# Nanobody mutations against photosystem I subunit IV

The target is eukaryotic photosystem I reaction center subunit IV.

Target sequence: MSEQDNFIEKGSKVKILRSESYWYQDSGTVLKVESDSNCIYPVLVRFDKVNYAGVNTNSFSKQELSFIS

Starting nanobody, numbered sequentially rather than by an antibody scheme: QVQLVETGGGLVQAGGSLRLSCVASGGTSSIVTVGWFRQAPGKERDFVAGIIWSDGKAYYQDSVKGRFTISRDNAKNTVYLQMNSLKPEDTAVYYCKADVRIPGNPSGTYEVWGRGTLVTVSS

All structures and effects described here come from modelling, and none has been checked by experiment.

## 1. Tyrosine 110 to arginine

How does mutating tyrosine 110 to arginine, in CDR3, compare with the starting design, the first incumbent?

Prediction: The candidate ranks worse. The binder's Tyr110 rests against target Tyr41, whereas with arginine the model cannot place the nanobody reliably. A flexible, charged side chain is probably a poor substitute for a ring against an aromatic neighbour.

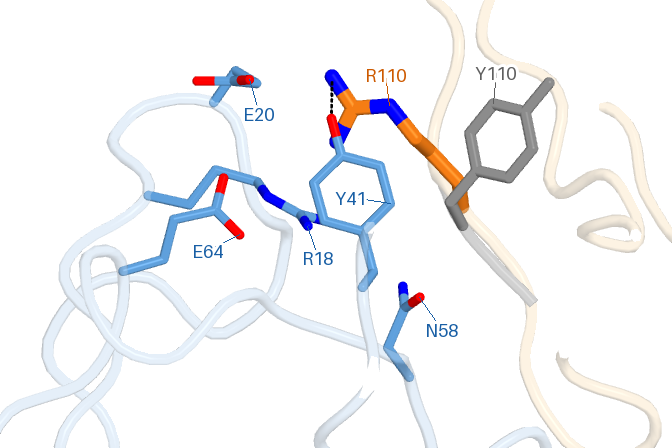
Tyrosine 110 to arginine near target Arg18, Tyr41 and Asn58, with the old side chain gray, the new one orange and target residues blue. Dashes in these pictures mark polar contacts in a single prediction; the discussion ignores those that don't recur across predictions.

## 2. Glycine 108 to arginine

What happens on mutating CDR3 glycine 108 to arginine?

Prediction: The predicted effect is negative. Glycine only grazes target Leu44 and Ser59, and the arginine candidate has no dependable docking arrangement. The loop may need glycine's small size or backbone freedom here.

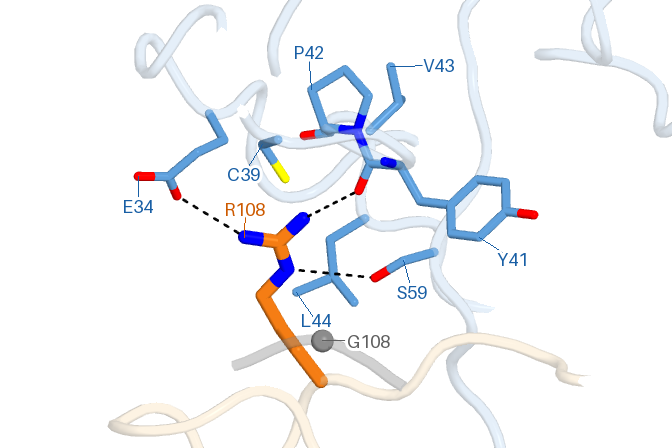
Glycine 108 to arginine, with target Glu34, Leu44 and Ser59.

## 3. Threonine 33 to isoleucine

How does the nanobody fare with a CDR1 mutation, threonine 33 to isoleucine?

Prediction: It underperforms in silico. Threonine hydrogen-bonds to target Tyr52; isoleucine keeps the branched shape but lacks the hydroxyl, and the complex becomes uncertain. Losing that polar group, or adding bulk, could be responsible.

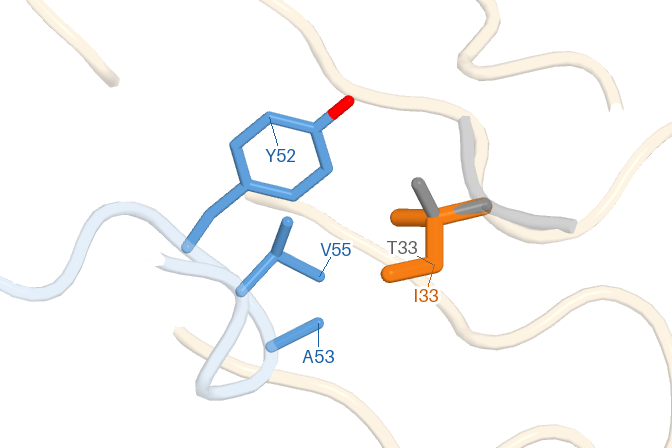
Threonine 33 to isoleucine, overlaid on the incumbent's pose, with target Tyr52, Ala53 and Val55.

## 4. Aspartate 99 to tyrosine

What follows from mutating aspartate 99 to tyrosine in CDR3?

Prediction: This mutation is predicted to impair binding. Aspartate forms a hydrogen bond with target Tyr52, while the tyrosine candidate finds no convincing fit. A large ring presumably cannot reproduce the short carboxylate's bonding geometry.

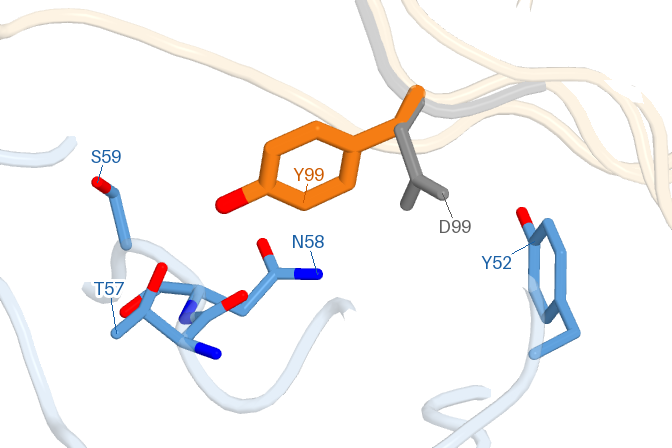
Aspartate 99 to tyrosine, superimposed on the incumbent's pose, with target Tyr52, Thr57 and Asn58.

## 5. Tyrosine 59 to arginine

Where does a CDR2 mutation, tyrosine 59 to arginine, leave the design?

Prediction: It ranks worse than the incumbent. The binder's tyrosine lies against target Ala53, and with arginine the docking is unresolved. A long, positive side chain may be unwelcome beside this nonpolar residue.

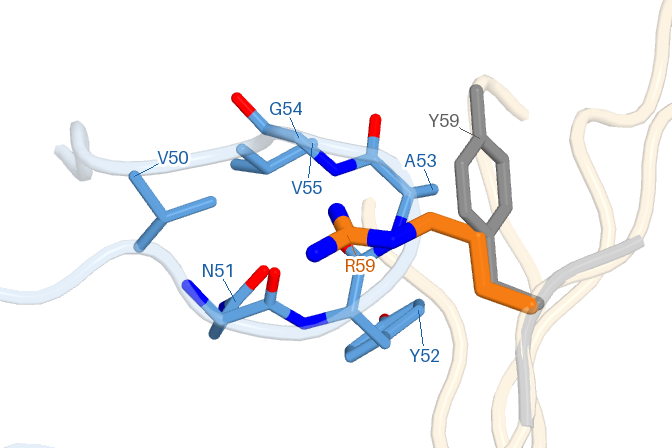
Tyrosine 59 to arginine, laid onto the incumbent's pose, with target Tyr52 and Ala53.

## 6. Asparagine 105 to lysine

What is the effect of mutating CDR3 asparagine 105 to lysine?

Prediction: The predicted effect is negative. Asparagine sits against target Glu34, so lysine could in principle form a salt bridge, yet no trustworthy complex emerges. A nearby opposite charge does not guarantee a useful pairing.

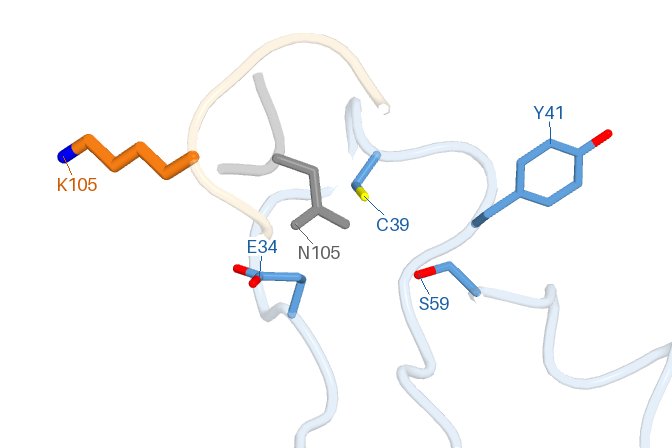
Asparagine 105 to lysine, with target Glu34, Cys39 and Tyr41.

## 7. Aspartate 99 to lysine

How does reversing a CDR3 charge, aspartate 99 to lysine, turn out?

Prediction: The candidate underperforms in silico. The original hydrogen bond to target Tyr52 gives way to an uncertain arrangement of the two proteins. Together with the tyrosine result, this suggests the position suits a short hydrogen-bond acceptor.

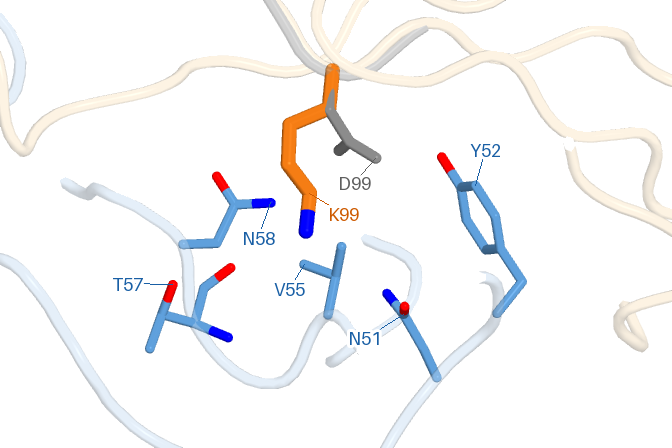
Aspartate 99 to lysine, overlaid on the incumbent's pose, with target Asn51, Tyr52 and Thr57.

## 8. Glycine 35 to proline

What comes of mutating glycine 35 to proline in CDR1?

Prediction: The candidate ranks far better and becomes the incumbent. Glycine hardly reaches target Tyr52, but proline packs against it, as binder Asp99 now does too. Proline's compact ring plausibly fills a gap beside the aromatic side chain.

CDR3 also adjusts. Binder Asn105 gains a hydrogen bond to target Ser59, and Thr109 trades its backbone pairing with Ser59 for a backbone hydrogen bond to target Arg18. Binder Tyr110 loses its packing on target Tyr41.

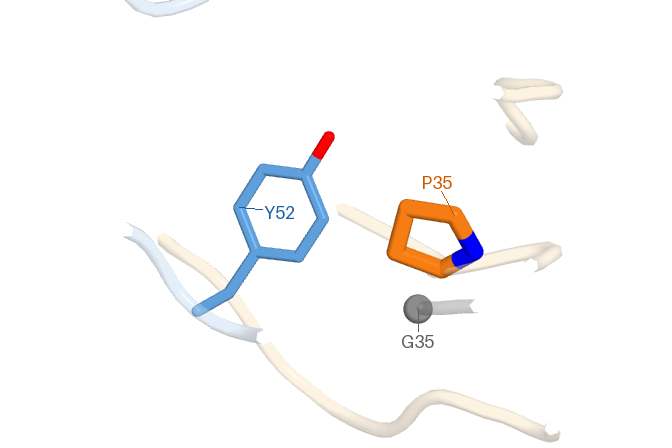
Glycine 35 to proline, with target Tyr52.

## 9. Glycine 108 to aspartate

With Pro35 in place, what does mutating CDR3 glycine 108 to aspartate do?

Prediction: It is predicted to impair binding severely. Where glycine brushes target Asn58 and Ser59, aspartate packs against Ser59 and hydrogen-bonds to its side chain and backbone. However, binder Asp99 stops packing on target Tyr52, and the bonds from binder Asn105 to Ser59 and Thr109 to target Arg18 disappear. The local gains seem to cost more elsewhere.

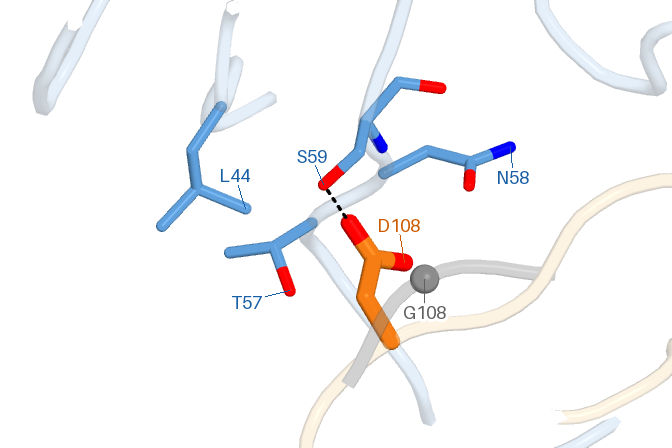
Glycine 108 to aspartate, with target Leu44, Asn58 and Ser59.

## 10. Glycine 108 to phenylalanine

How does glycine 108 to phenylalanine compare at the same site?

Prediction: This candidate ranks worse. In place of glycine's light touch, the ring lies against target Lys32, Glu34, Pro42, Leu44 and Ser59, and the nanobody shifts. Binder Thr109 bonds through its backbone to Ser59 instead of target Arg18 and Asn58, Tyr110 regains target Tyr41, and Asn105 loses its bond to Ser59. Positive, negative and aromatic replacements all fall short, suggesting that the loop prefers glycine.

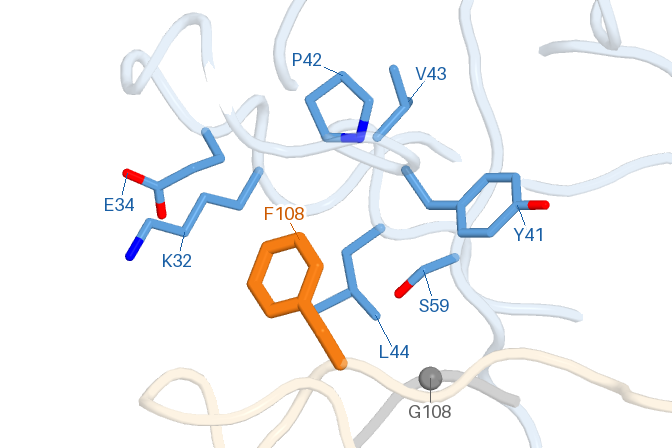
Glycine 108 to phenylalanine, with target Lys32, Glu34, Pro42, Leu44 and Ser59.

## 11. Asparagine 105 to tyrosine

What results from mutating asparagine 105 to tyrosine in CDR3?

Prediction: The candidate outperforms the incumbent in silico and replaces it. Asparagine's hydrogen bond to target Ser59 gives way to tyrosine packing on target Glu34, Asp36 and Cys39, with a hydrogen bond to Asp36. A broad ring tipped with a hydroxyl appears to suit this acidic patch in a way lysine does not.

Binder Thr109 moves its backbone bonds from target Arg18 and Asn58 to Ser59, and Tyr110 returns to target Tyr41. Binder Glu111 gives up its salt bridge with Arg18.

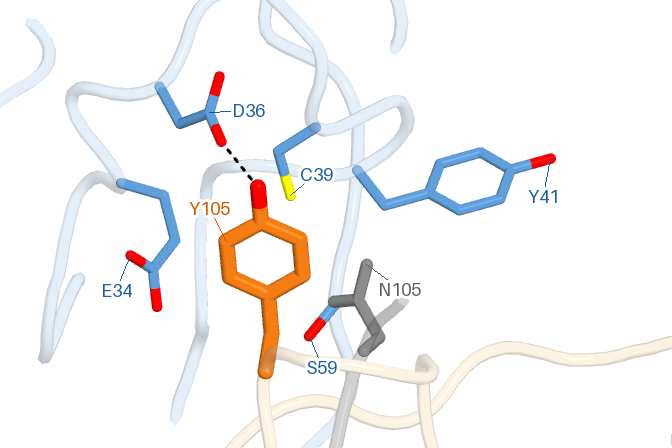
Asparagine 105 to tyrosine, with target Glu34, Asp36 and Cys39.

## 12. Tyrosine 59 to threonine

With Pro35 and Tyr105 carried forward, how does CDR2 tyrosine 59 to threonine fare?

Prediction: The predicted effect is roughly neutral, so the incumbent stays. Tyrosine packs on target Tyr52 and Ala53, while threonine only skims Tyr52. The ring's contacts therefore look dispensable.

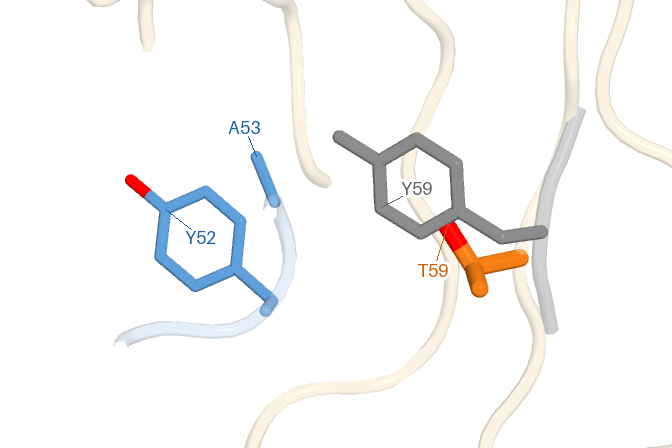
Tyrosine 59 to threonine, with target Tyr52 and Ala53.

## 13. Glutamate 111 to serine

What happens when the mutation is glutamate 111 to serine, in CDR3?

Prediction: The ranking is far worse. Glutamate packs against and hydrogen-bonds to target Ser21 and Asn58, and also bonds to the backbone of target Tyr22. With serine, the model settles on no reliable complex. Serine is probably too short to bridge these separate stretches of the target.

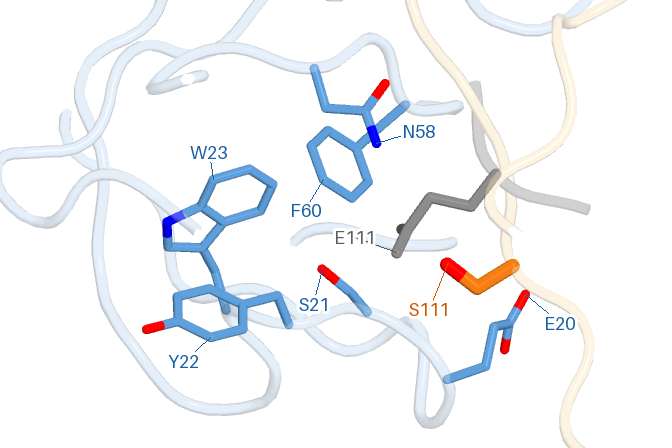
Glutamate 111 to serine, with target Ser21, Tyr22 and Asn58.

## 14. Isoleucine 102 to threonine

How does the design respond to mutating CDR3 isoleucine 102 to threonine?

Prediction: It underperforms in silico. Isoleucine leans on target Tyr41, but the smaller, more polar threonine makes only glancing contact with Tyr41 and Ser59. Binder Tyr105 also loses its packing and hydrogen bond with target Asp36, so isoleucine may help hold the loop in position.

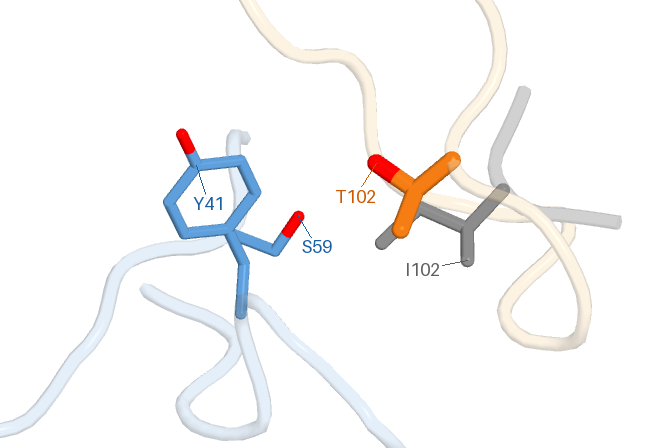
Isoleucine 102 to threonine, with target Tyr41 and Ser59.

## 15. Proline 35 to phenylalanine

What does mutating proline 35 to phenylalanine in CDR1 bring?

Prediction: The predicted effect is strongly negative. Proline nestles against target Tyr52, whereas phenylalanine leaves the binding arrangement in doubt. The space that glycine seems to underfill is probably too small for a benzene ring.

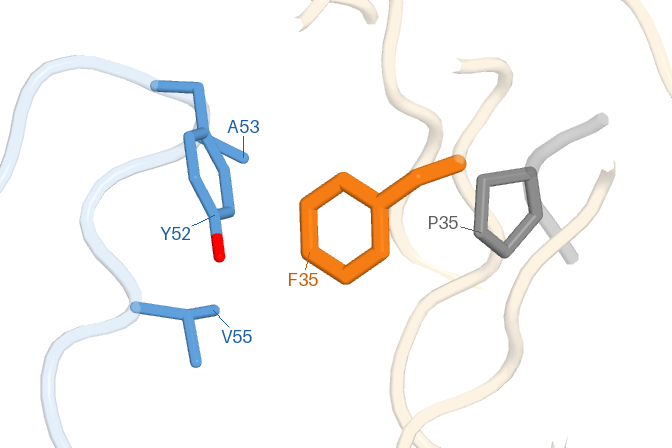
Proline 35 to phenylalanine, with target Tyr52, Ala53 and Val55.

## 16. Tyrosine 59 to lysine

Where does CDR2 tyrosine 59 to lysine stand against the incumbent?

Prediction: It ranks far worse. Tyrosine's packing on target Tyr52 and Ala53 shrinks to a faint touch on Tyr52. Binder Phe37 leaves target Tyr22, Tyr105 stops packing on target Asp36, and Thr109 loses its backbone pairing with target Ser59. Renewed bonds from Thr109 to target Arg18 and Asn58, and Glu111's restored salt bridge with Arg18, do not compensate.

Since threonine is tolerated and arginine is not, the likely problem is a long, positive side chain rather than the missing ring.

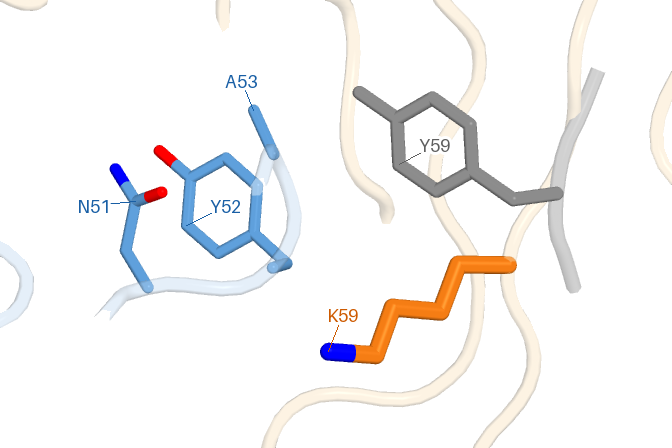
Tyrosine 59 to lysine, with target Asn51, Tyr52 and Ala53.

## 17. Tyrosine 110 to phenylalanine

What is the effect of removing a CDR3 hydroxyl by mutating tyrosine 110 to phenylalanine?

Prediction: The mutation is predicted to impair binding. Both rings pack on target Tyr41, and binder Glu111 even recovers its salt bridge with target Arg18. The contacts do not explain the decline.

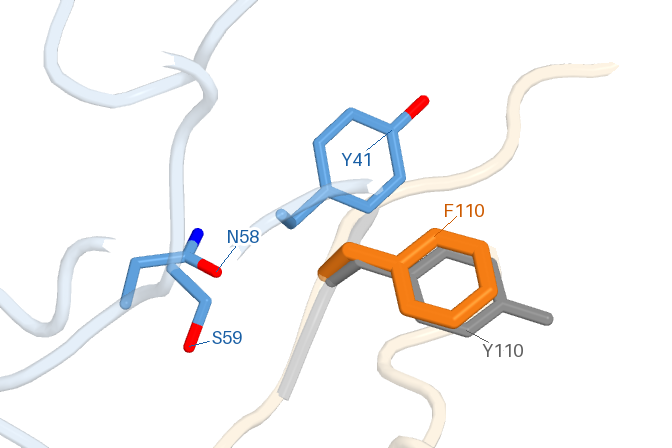
Tyrosine 110 to phenylalanine, with target Tyr41, Asn58 and Ser59.

## 18. Glycine 50 to valine

How does mutating glycine 50 to valine, in CDR2, turn out?

Prediction: This mutation is predicted to improve binding, and the candidate takes over as incumbent. Glycine has no consistent contact with the target, while valine packs on target Tyr52. Binder Tyr59 lets go of Tyr52 and Ala53, contacts that already looked dispensable. As at position 35, a compact nonpolar group seems to fill space around Tyr52.

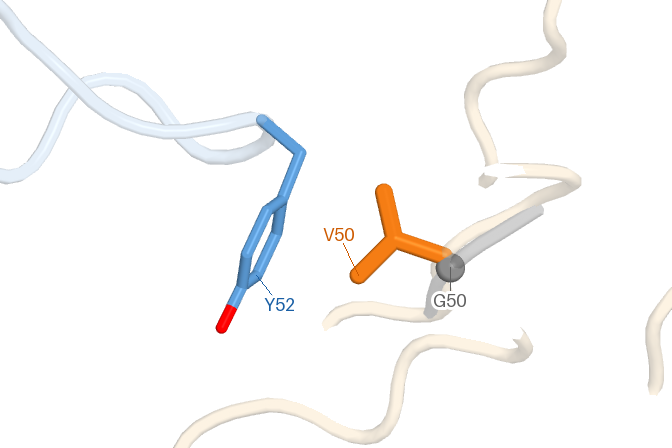
Glycine 50 to valine, with target Tyr52.

## 19. Lysine 97 to asparagine

With Val50 added, what follows from mutating CDR3 lysine 97 to asparagine?

Prediction: The candidate underperforms by a wide margin in silico. Lysine hydrogen-bonds to target Tyr52, whereas asparagine merely brushes target Glu20, probably lacking the reach to keep that bond. Binder Trp113 gains packing on target Ser21, but Thr109 loses a backbone hydrogen bond to target Ser59.

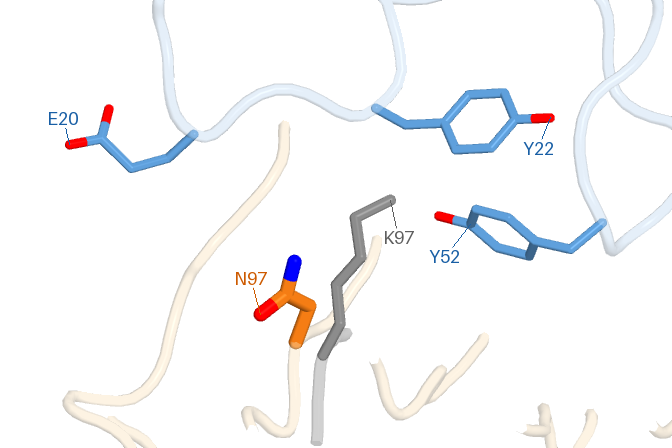
Lysine 97 to asparagine, with target Glu20, Tyr22 and Tyr52.

## The resulting design and the target's preferences

The best design combines glycine 35 to proline, glycine 50 to valine and asparagine 105 to tyrosine. It ranks far better than the start, and its interface is predicted with confidence.

Final sequence: QVQLVETGGGLVQAGGSLRLSCVASGGTSSIVTVPWFRQAPGKERDFVAVIIWSDGKAYYQDSVKGRFTISRDNAKNTVYLQMNSLKPEDTAVYYCKADVRIPGYPSGTYEVWGRGTLVTVSS

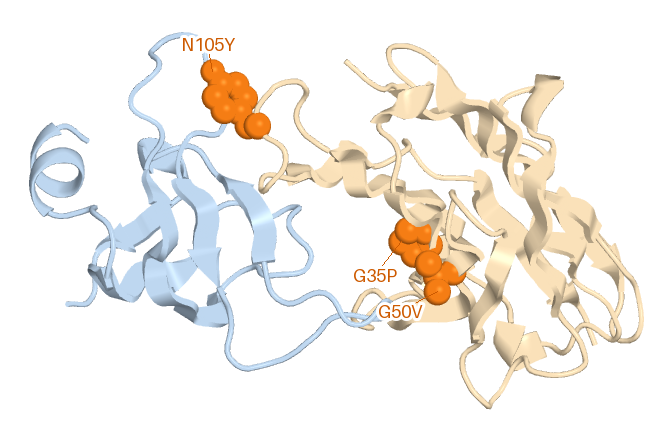
The whole final complex, with the target pale blue, the binder pale orange and the side chains that differ from the start as orange spheres.

The predictions favor enclosing target Tyr52. On the binder, that means compact nonpolar residues at Pro35 and Val50, the framework rings of Phe37 and Phe47, and hydrogen bonds from a long Lys97 and a short Asp99. Thr33 is also preferred over isoleucine.

Along CDR3, they favor hydrophobic Ile102 and aromatic Tyr110 against target Tyr41, and the ring and hydroxyl of Tyr105 at target Glu34, Asp36 and Cys39. Binder Thr109 pairs with the backbone of target Ser59, while Glu111 supplies the reach and carboxylate to link target Ser21, Tyr22 and Asn58. Framework Trp113 adds packing and a backbone-directed hydrogen bond at target Glu20.

The predictions disfavor replacing binder Gly108, putting a bulky ring at 35 or 99, shortening 97, 102 or 111, removing the hydroxyl at 110, and introducing positive charge at 59, 99, 105 or 110. Added contacts appear worthwhile only when the rest of the interface can accommodate them.